Client: The target is the lysozyme inhibitor LprI-like N-terminal domain-containing protein from Hyphomicrobiales.

Target sequence: MRRLLLSACLVVLAAGSAAQAQECDRSDDSQSMMTICAGADYQAADAKLNAAYQDLVGRNDDKSNKLLQTAQRAWITFRDAECAYTTADSEGGSIHPMEVSQCLTELTNERIKQLTSGANCQEGDVSCDSPNEDEGDDPQ

Starting nanobody, numbered sequentially along the chain: EVQLVESGGGLVQAGGSLRLSCAASGSTISTSFVGWYRQAPGKQRVVVASIASTGIAFYSNSVKGRFTISRDNAKNTVYLQMNSLKPEDTAVYYCWLVDTDYDLYWGQGTQVTVSS

A model of the two together, with the target as the first chain:
Amino acid sequence: MRRLLLSACLVVLAAGSAAQAQECDRSDDSQSMMTICAGADYQAADAKLNAAYQDLVGRNDDKSNKLLQTAQRAWITFRDAECAYTTADSEGGSIHPMEVSQCLTELTNERIKQLTSGANCQEGDVSCDSPNEDEGDDPQ
Amino acid sequence: EVQLVESGGGLVQAGGSLRLSCAASGSTISTSFVGWYRQAPGKQRVVVASIASTGIAFYSNSVKGRFTISRDNAKNTVYLQMNSLKPEDTAVYYCWLVDTDYDLYWGQGTQVTVSS
Repeated sequence: MRRLLLSACLVVLAAGSAAQAQECDRSDDSQSMMTICAGADYQAADAKLNAAYQDLVGRNDDKSNKLLQTAQRAWITFRDAECAYTTADSEGGSIHPMEVSQCLTELTNERIKQLTSGANCQEGDVSCDSPNEDEGDDPQ
Repeated sequence: EVQLVESGGGLVQAGGSLRLSCAASGSTISTSFVGWYRQAPGKQRVVVASIASTGIAFYSNSVKGRFTISRDNAKNTVYLQMNSLKPEDTAVYYCWLVDTDYDLYWGQGTQVTVSS
């Protein structure tokens, strides 16, 4: 899906007559601008996901990072398949690219929540899972 | 296959500047999420800065406003401009790249030492 979205953006630029990419103007409610804005929303969510992922990688040991990589790859496969399924009714229609971007954004925002939930684990919650060290502190 | 080579580290006085470079080969940075970690002796490795393929950049609070990450896709190179350096910035700085399959690659690191 990420490659398809990049390809779709490249195809639009290659097939279209416009020489410049348009910036998202949220006051423009045309369908074409709403598609541009949905794409920008996805790009921002994807960048935020990658930043959250790398924050975990920096703090984790190598064993945890291998598990995290495996989970992230599985999640990408799920994300792409889910958005293909949920947007299938609009395939071939003019709203389809916008709907794909919106679906990707929604799932990406949920993934960000999953990845940052351990970071929100506070000092008072002794049952909180840590991706680091299995020992060294108080066994409750 | 993928190689990242850091350069630009060294010894500098507090308040000084350094520019780190990371040249990538075997993979393209144009579709990758790239950035820098640092690790001081006896400390946990931490994110310094990162930049998405779209150019969106992220900074840790300890370096925000002092460091600038940038990318040159034509040279397949990532830069870290470090200004107003402090002794606390002393660390080994590692370039990293995450490709579209979430494979992580690391450089060997470059030492930055900031003397007071």

Consultant: All structures here, and all shifts in binding, are computed by a model that scores predicted interfaces, and none is measured.

Client: What does Y102D do in the nanobody's CDR3?

Consultant: It is far inferior to the starting design by the score. The binder's Tyr102 packs against the target's Tyr53, Gln72 and Ile76, hydrogen-bonds to Asn50 and Gln72, and makes a backbone hydrogen bond to Gln69. With aspartate there, the model finds no reliable pose. A short, charged side chain probably cannot cover that partly hydrophobic surface. The start remains the incumbent, the best design so far.

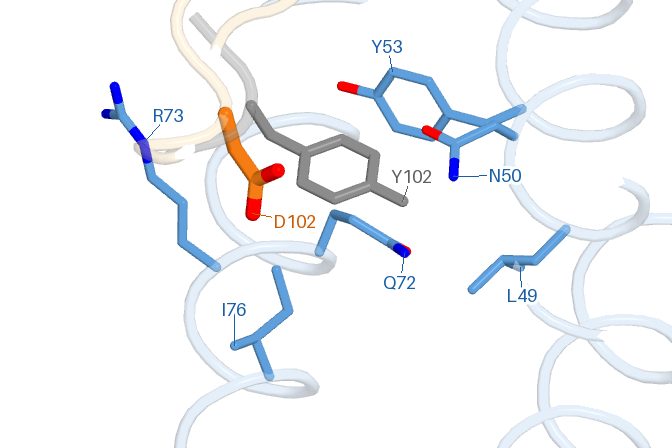
Y102D overlaid on the earlier pose, with the old side chain gray, the new one orange, and target residues including Tyr53, Gln72 and Ile76 blue. Dashes in these pictures mark polar contacts in a single prediction; the text follows the consensus of the predictions, so the two can differ.

Client: And Y102F, together with I56V in CDR2?

Consultant: By the score this mutant is far inferior, and its placement is uncertain. Phenylalanine keeps the ring but lacks tyrosine's hydrogen-bonding hydroxyl. Valine shortens the binder's Ile56, which rests on the target's Ala44 and Ala47. Both changes are chemically small, and either could be responsible.

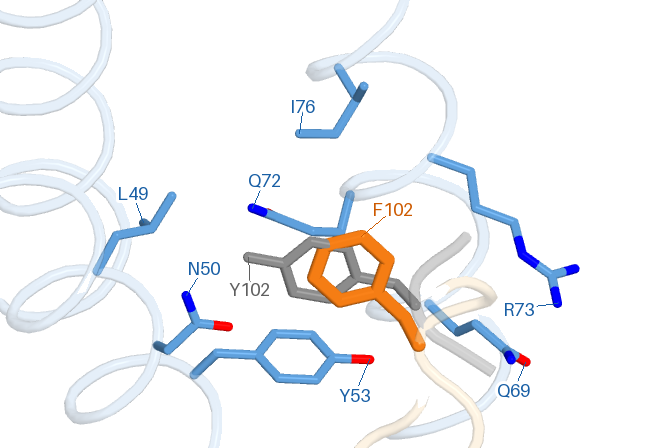
Y102F beside the target's Asn50, Tyr53, Gln72 and Ile76.

Client: How about T54F in CDR2 with Y102L?

Consultant: That pair is also far inferior by the score. The binder's small Thr54 lies against the target's Gln43, where a phenyl ring may be crowded. Leucine at 102 stays hydrophobic but has neither ring nor hydroxyl. No dependable complex emerges, so these explanations are inferences from the old contacts.

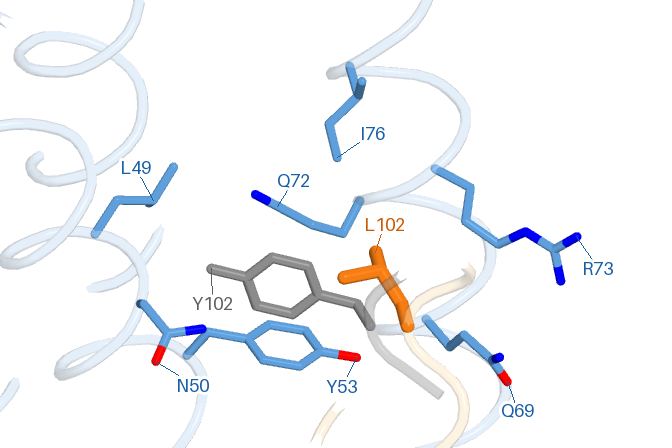
Y102L with the target's Asn50, Tyr53, Gln72 and Ile76.

Client: What happens with F58L alone, in CDR2?

Consultant: It is about level with the incumbent by the score, and is not kept. The binder's Phe58 covers the target's Ala47, Lys48 and Ala51, while leucine reaches only the first two. The binder's Val47 and Ile56 gain packing on the target's Asp55 and Gln43, but its Tyr37 and Arg45 each lose a hydrogen bond to the target backbone. An aromatic ring appears dispensable here.

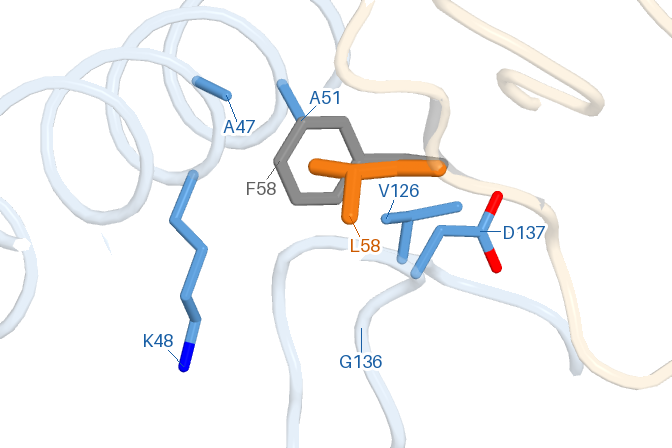
F58L near the target's Ala47, Lys48 and Ala51, with the old binder superimposed on the new pose.

Client: What about D99T, in CDR3?

Consultant: This mutant is superior by the score and becomes the incumbent. Neither aspartate nor threonine holds a steady contact with the target. The pose shifts, and the binder's Tyr37 loses its hydrogen bond to the backbone of the target's Gly58. These contacts do not explain the gain, though removing a charge might alter how the loop sits.

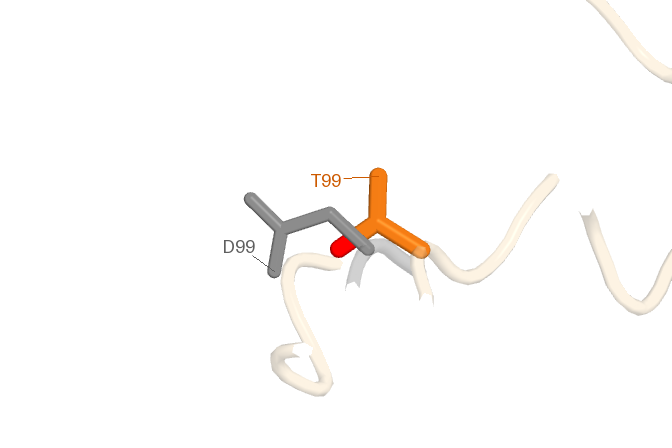
D99T, with no target residue near enough to be drawn.

Client: With Thr99 in place, how do S50E and T100I fare?

Consultant: They are far inferior by the score, with no trustworthy pose. The binder's Ser50 in CDR2 only grazes the target's Ala51, and Thr100 in CDR3 only brushes Ile76. Glutamate may put a charge where there is little room or water for it, or the larger isoleucine may disturb the loop.

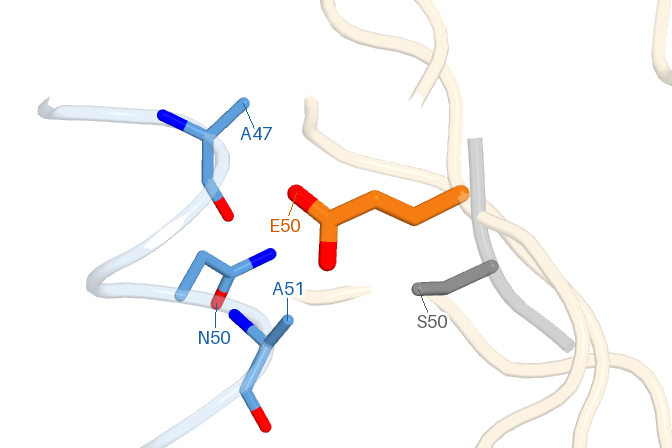
S50E facing the target's Ala47, Asn50 and Ala51.

Client: Suppose we take F33K in CDR1 with T100D?

Consultant: The score makes that far inferior to the incumbent, and the model cannot settle on a complex. The binder's Phe33 spreads over the target's Ala47, Asn50, Ala51 and Gln54. A flexible, charged lysine is probably a poor substitute for that flat cover, although aspartate near the target's hydrophobic Ile76 could also hurt.

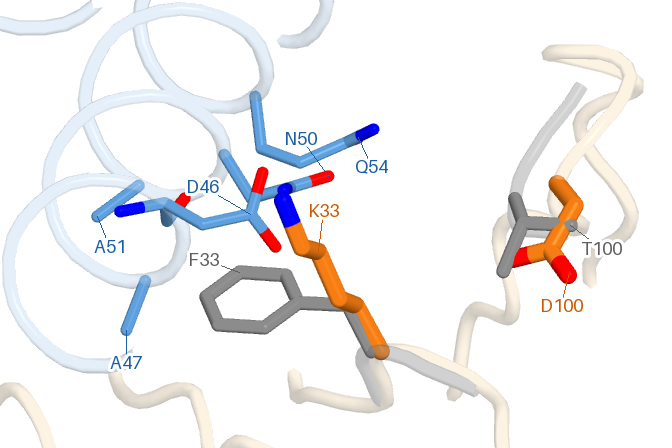
F33K and T100D laid onto the earlier pose, with the target's Ala47, Asn50, Ala51 and Gln54.

Client: And T54S combined with Y102D?

Consultant: Far inferior by the score, again without a credible pose. Serine takes a methyl group from the binder's contact with the target's Gln43, and aspartate removes the ring that lies on Tyr53 and Ile76. Y102D alone has a similar effect on the starting design, so it may be enough to explain this result.

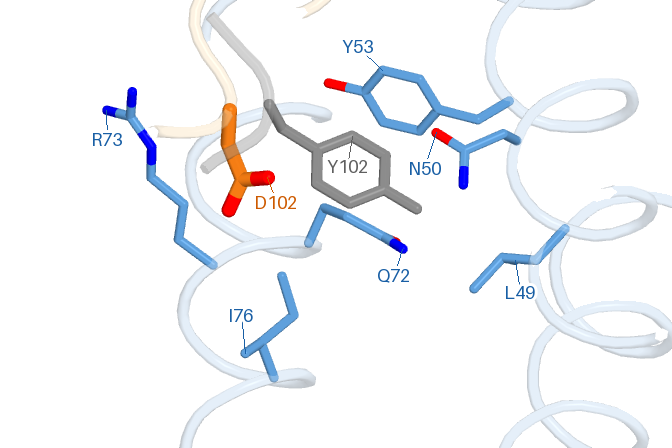
Y102D placed on the earlier pose among the target's Asn50, Tyr53, Gln72 and Ile76.

Client: What of the neighboring changes Y102S and D103T?

Consultant: Together they are far inferior by the score, and the docking is unresolved. Serine has a hydroxyl but is much too short to put it where tyrosine does. Neutral threonine cannot replace the salt bridge from the binder's Asp103 to the target's Arg73. Two adjacent anchors go at once, so their shares are unknown.

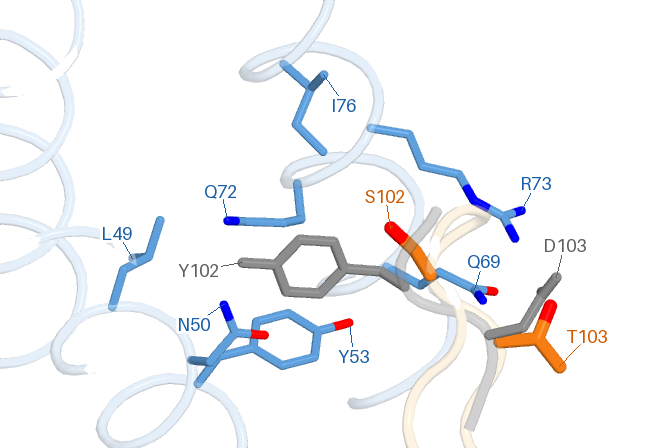
Y102S and D103T over the earlier pose, near the target's Tyr53, Gln69, Gln72 and Arg73.

Client: Back in CDR2, how does T54R with F58S do?

Consultant: By the score it is far inferior, with no convincing placement. Arginine brings length and charge to the binder's small contact with the target's Gln43. Serine at 58 gives up the hydrophobic bulk over Ala47, Lys48 and Ala51. Since leucine is tolerated there, losing bulk is a likelier problem than losing aromaticity, but the arginine may contribute too.

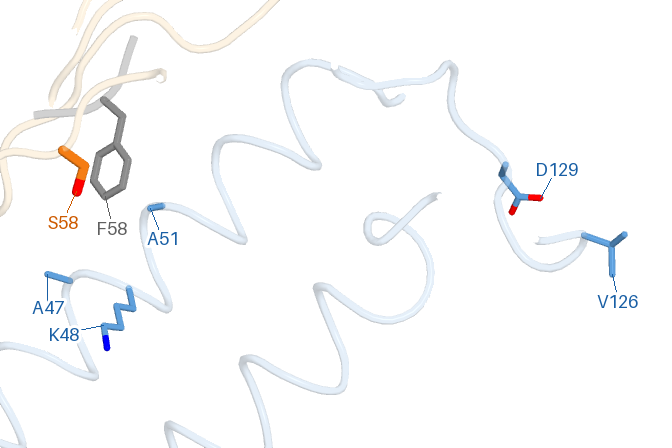
F58S opposite the target's Ala47, Lys48 and Ala51.

Client: What comes of F33Y plus I56W?

Consultant: This mutant is far inferior by the score and yields no reliable complex. The binder's Phe33 and Ile56 both pack on the target's Ala47. Alanines let a partner come close to a helix, so an added hydroxyl or a broad indole could prop the surfaces apart. Neither is tested alone.

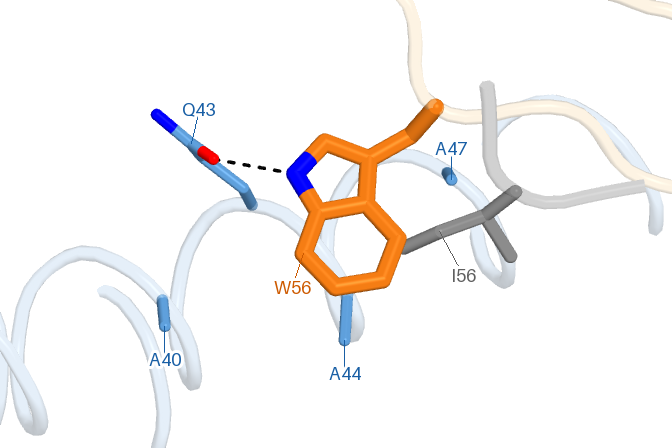
I56W beside the target's Ala40, Gln43, Ala44 and Ala47.

Client: And A52L with F58M, both in CDR2?

Consultant: The pair is far inferior by the score, its pose left in doubt. The binder's Ala52 just skims the target's Ala47, and the gap may be too narrow for leucine. Methionine remains hydrophobic but is more flexible than Phe58, and may sit less firmly on Ala47, Lys48 and Ala51.

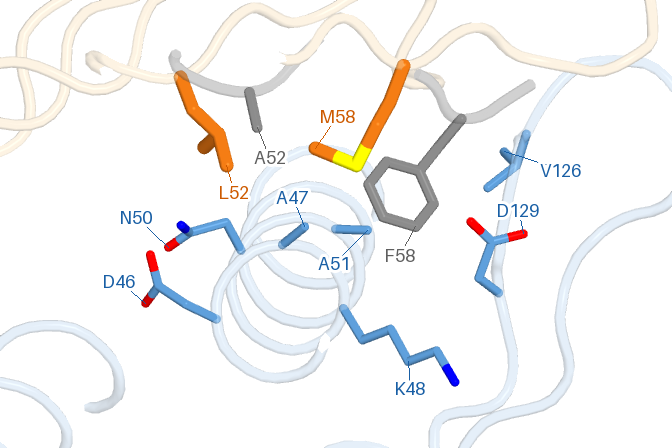
F58M and A52L along the target's Ala47, Lys48, Asn50 and Ala51.

Client: How does F58I fare alongside V98L in CDR3?

Consultant: It is far superior by the score, and both changes enter the incumbent. The binder's Ile58 keeps the packing on the target's Ala47, Lys48 and Ala51. Where Val98 touches only Gln54, the longer Leu98 also reaches Asn50 and Tyr53. Ile56 gains the target's Gln43, while Phe33 leaves Gln54, and the framework's Gln44 and Arg45 each lose a hydrogen bond to the target backbone. Leucine's wider reach is a plausible cause, but neither change is isolated.

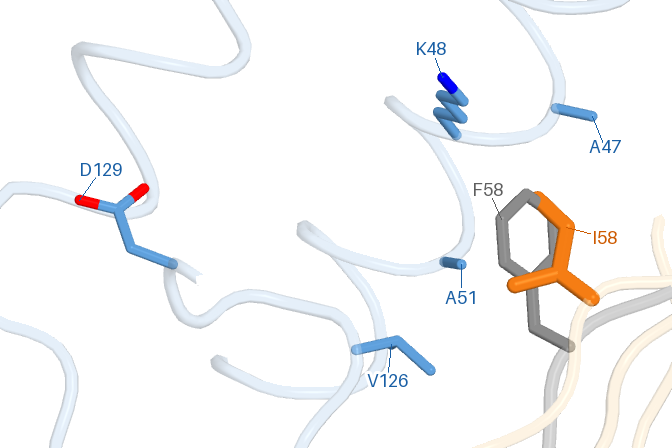
F58I against the target's Ala47, Lys48 and Ala51.

Client: On that design, what do S50L and D103N give?

Consultant: A mutant that is inferior by the score. The binder's Leu50 now packs on the target's Ala51, while Phe33 trades Ala51 for Asp46. Asn103 hydrogen-bonds to Gln69 and Arg73, but the salt bridge is gone. The binder's Leu98 also loses Gln54, and Tyr102 its hydrogen bond to Asn50. Leucine may be displacing its neighbors, the missing charge may matter, or both.

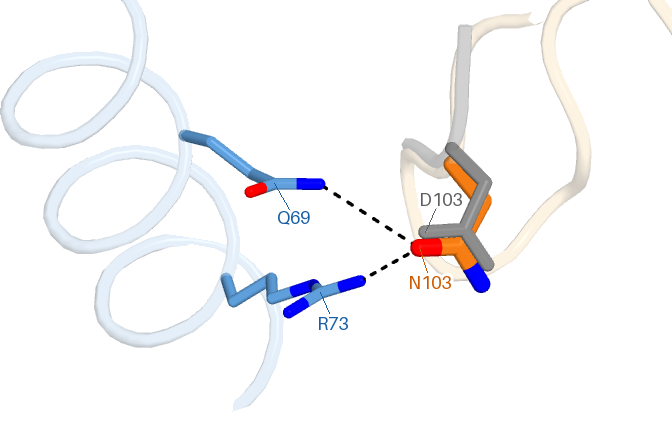
D103N with the target's Gln69 and Arg73.

Client: What about A52S and D101N?

Consultant: By the score they are on a par with the incumbent, which stays. The binder's Ser52 grazes the target's Ala47 much as alanine does. Residue 101, in CDR3, hydrogen-bonds to the target's Arg73 through its backbone both before and after, which may be why its charge seems expendable.

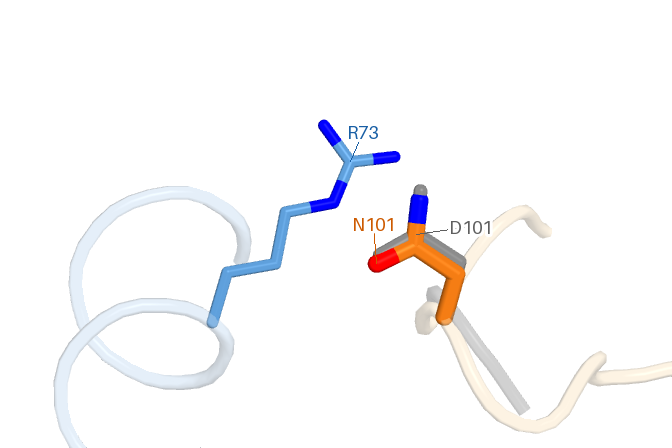
D101N next to the target's Arg73.

Client: And if F33W is paired with Y102I?

Consultant: The result is far inferior by the score, and the pose moves. The binder's Trp33 gains a hydrogen bond to the target's Asp46 but loses Ala51. Ile102 packs on Tyr53, Gln69, Gln72, Arg73 and Ile76 and keeps the backbone bond to Gln69, yet it cannot make tyrosine's bonds to Asn50 and Gln72. Leu98 also slips off the target's Gln54. The new contacts apparently do not make up for those lost.

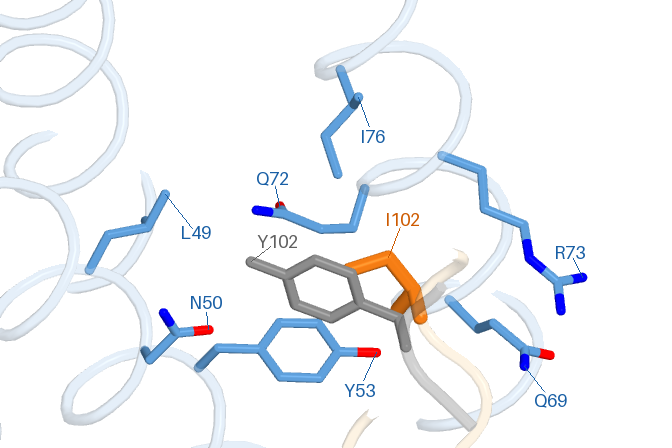
Y102I among the target's Asn50, Tyr53, Gln69, Gln72, Arg73 and Ile76.

Client: How do S50R and L98I turn out?

Consultant: Far inferior by the score, with no well-defined complex. Arginine may be too large for the binder's position 50, by the target's Ala51. Isoleucine matches leucine in size but branches nearer the backbone, as valine does, so it may not follow Leu98 across the target's Asn50, Tyr53 and Gln54.

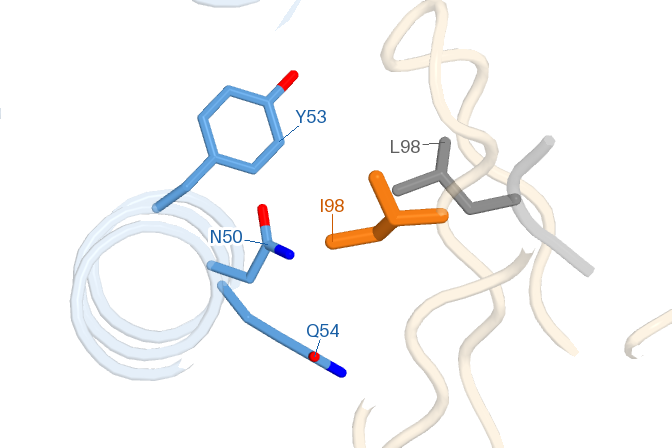
L98I facing the target's Asn50, Tyr53 and Gln54.

Client: What does D101N do with L104S, also in CDR3?

Consultant: This mutant is superior by the score and becomes the incumbent. The binder's Asn101 retains the backbone bond to the target's Arg73. Leu104 only brushes Gln54 and Val57, and serine makes no lasting contact. Elsewhere, the binder's Phe33 regains Gln54, Ser50 hydrogen-bonds to it, and Trp96 gains Tyr53. In exchange, Tyr37 loses a hydrogen bond to Gln54, Arg45 leaves Gly58, and Ile58 leaves Lys48. A smaller residue at 104 may let its neighbors resettle, but L104S is never tested alone.

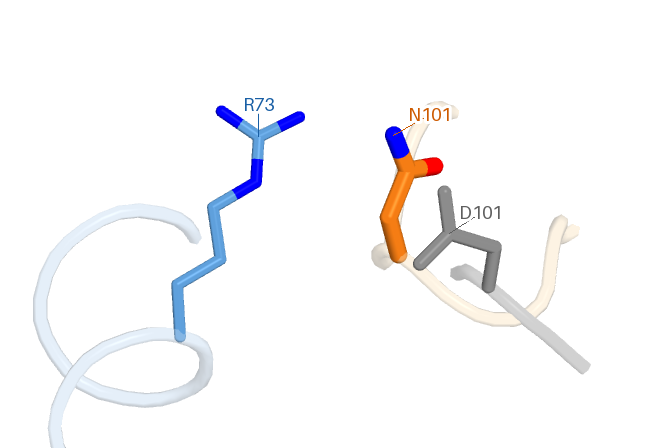
D101N and the target's Arg73.

Client: Which design is best overall?

Consultant: That last mutant, carrying F58I, V98L, D99T, D101N and L104S. It is far superior to the start by the score, with a confidently predicted interface.

Its sequence: EVQLVESGGGLVQAGGSLRLSCAASGSTISTSFVGWYRQAPGKQRVVVASIASTGIAIYSNSVKGRFTISRDNAKNTVYLQMNSLKPEDTAVYYCWLLTTNYDSYWGQGTQVTVSS

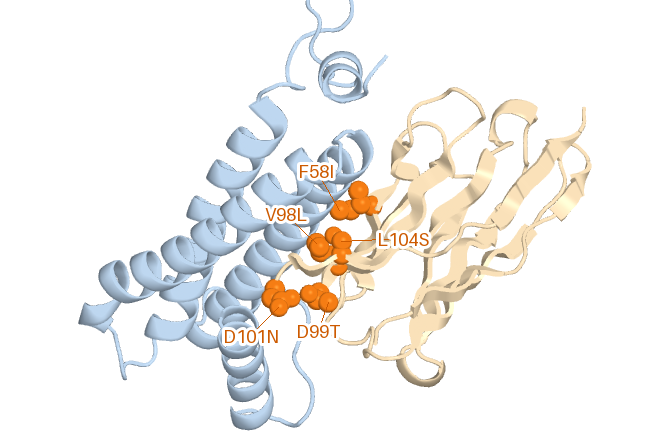
The final complex, with the target pale blue, the binder pale orange, and side chains that differ from the start as orange spheres.

Client: So what does this target want from a binder?

Consultant: The predictions favor close hydrophobic cover of its helices, held by a few polar bonds. On the binder, they favor tyrosine at 102, packing on the target's Tyr53 and Ile76 and bonding to Asn50 and Gln72, with aspartate at 103 to pair with Arg73. Phe33, Ile56 and Ile58 suit the alanine-rich face around the target's Ala47 and Ala51, while Leu98 and Trp96 cover Tyr53, and Tyr37 meets Gln54. The binder's positions 50, 52 and 54 seem best kept small, and the best design has small or neutral polar residues at 99, 101 and 104.

The predictions argue against replacing Tyr102, stripping the hydrophobic bulk from 58, or adding bulk or charge against the target's alanines. Most of those warnings come from paired changes, so they are firmer for the combinations than for any single residue.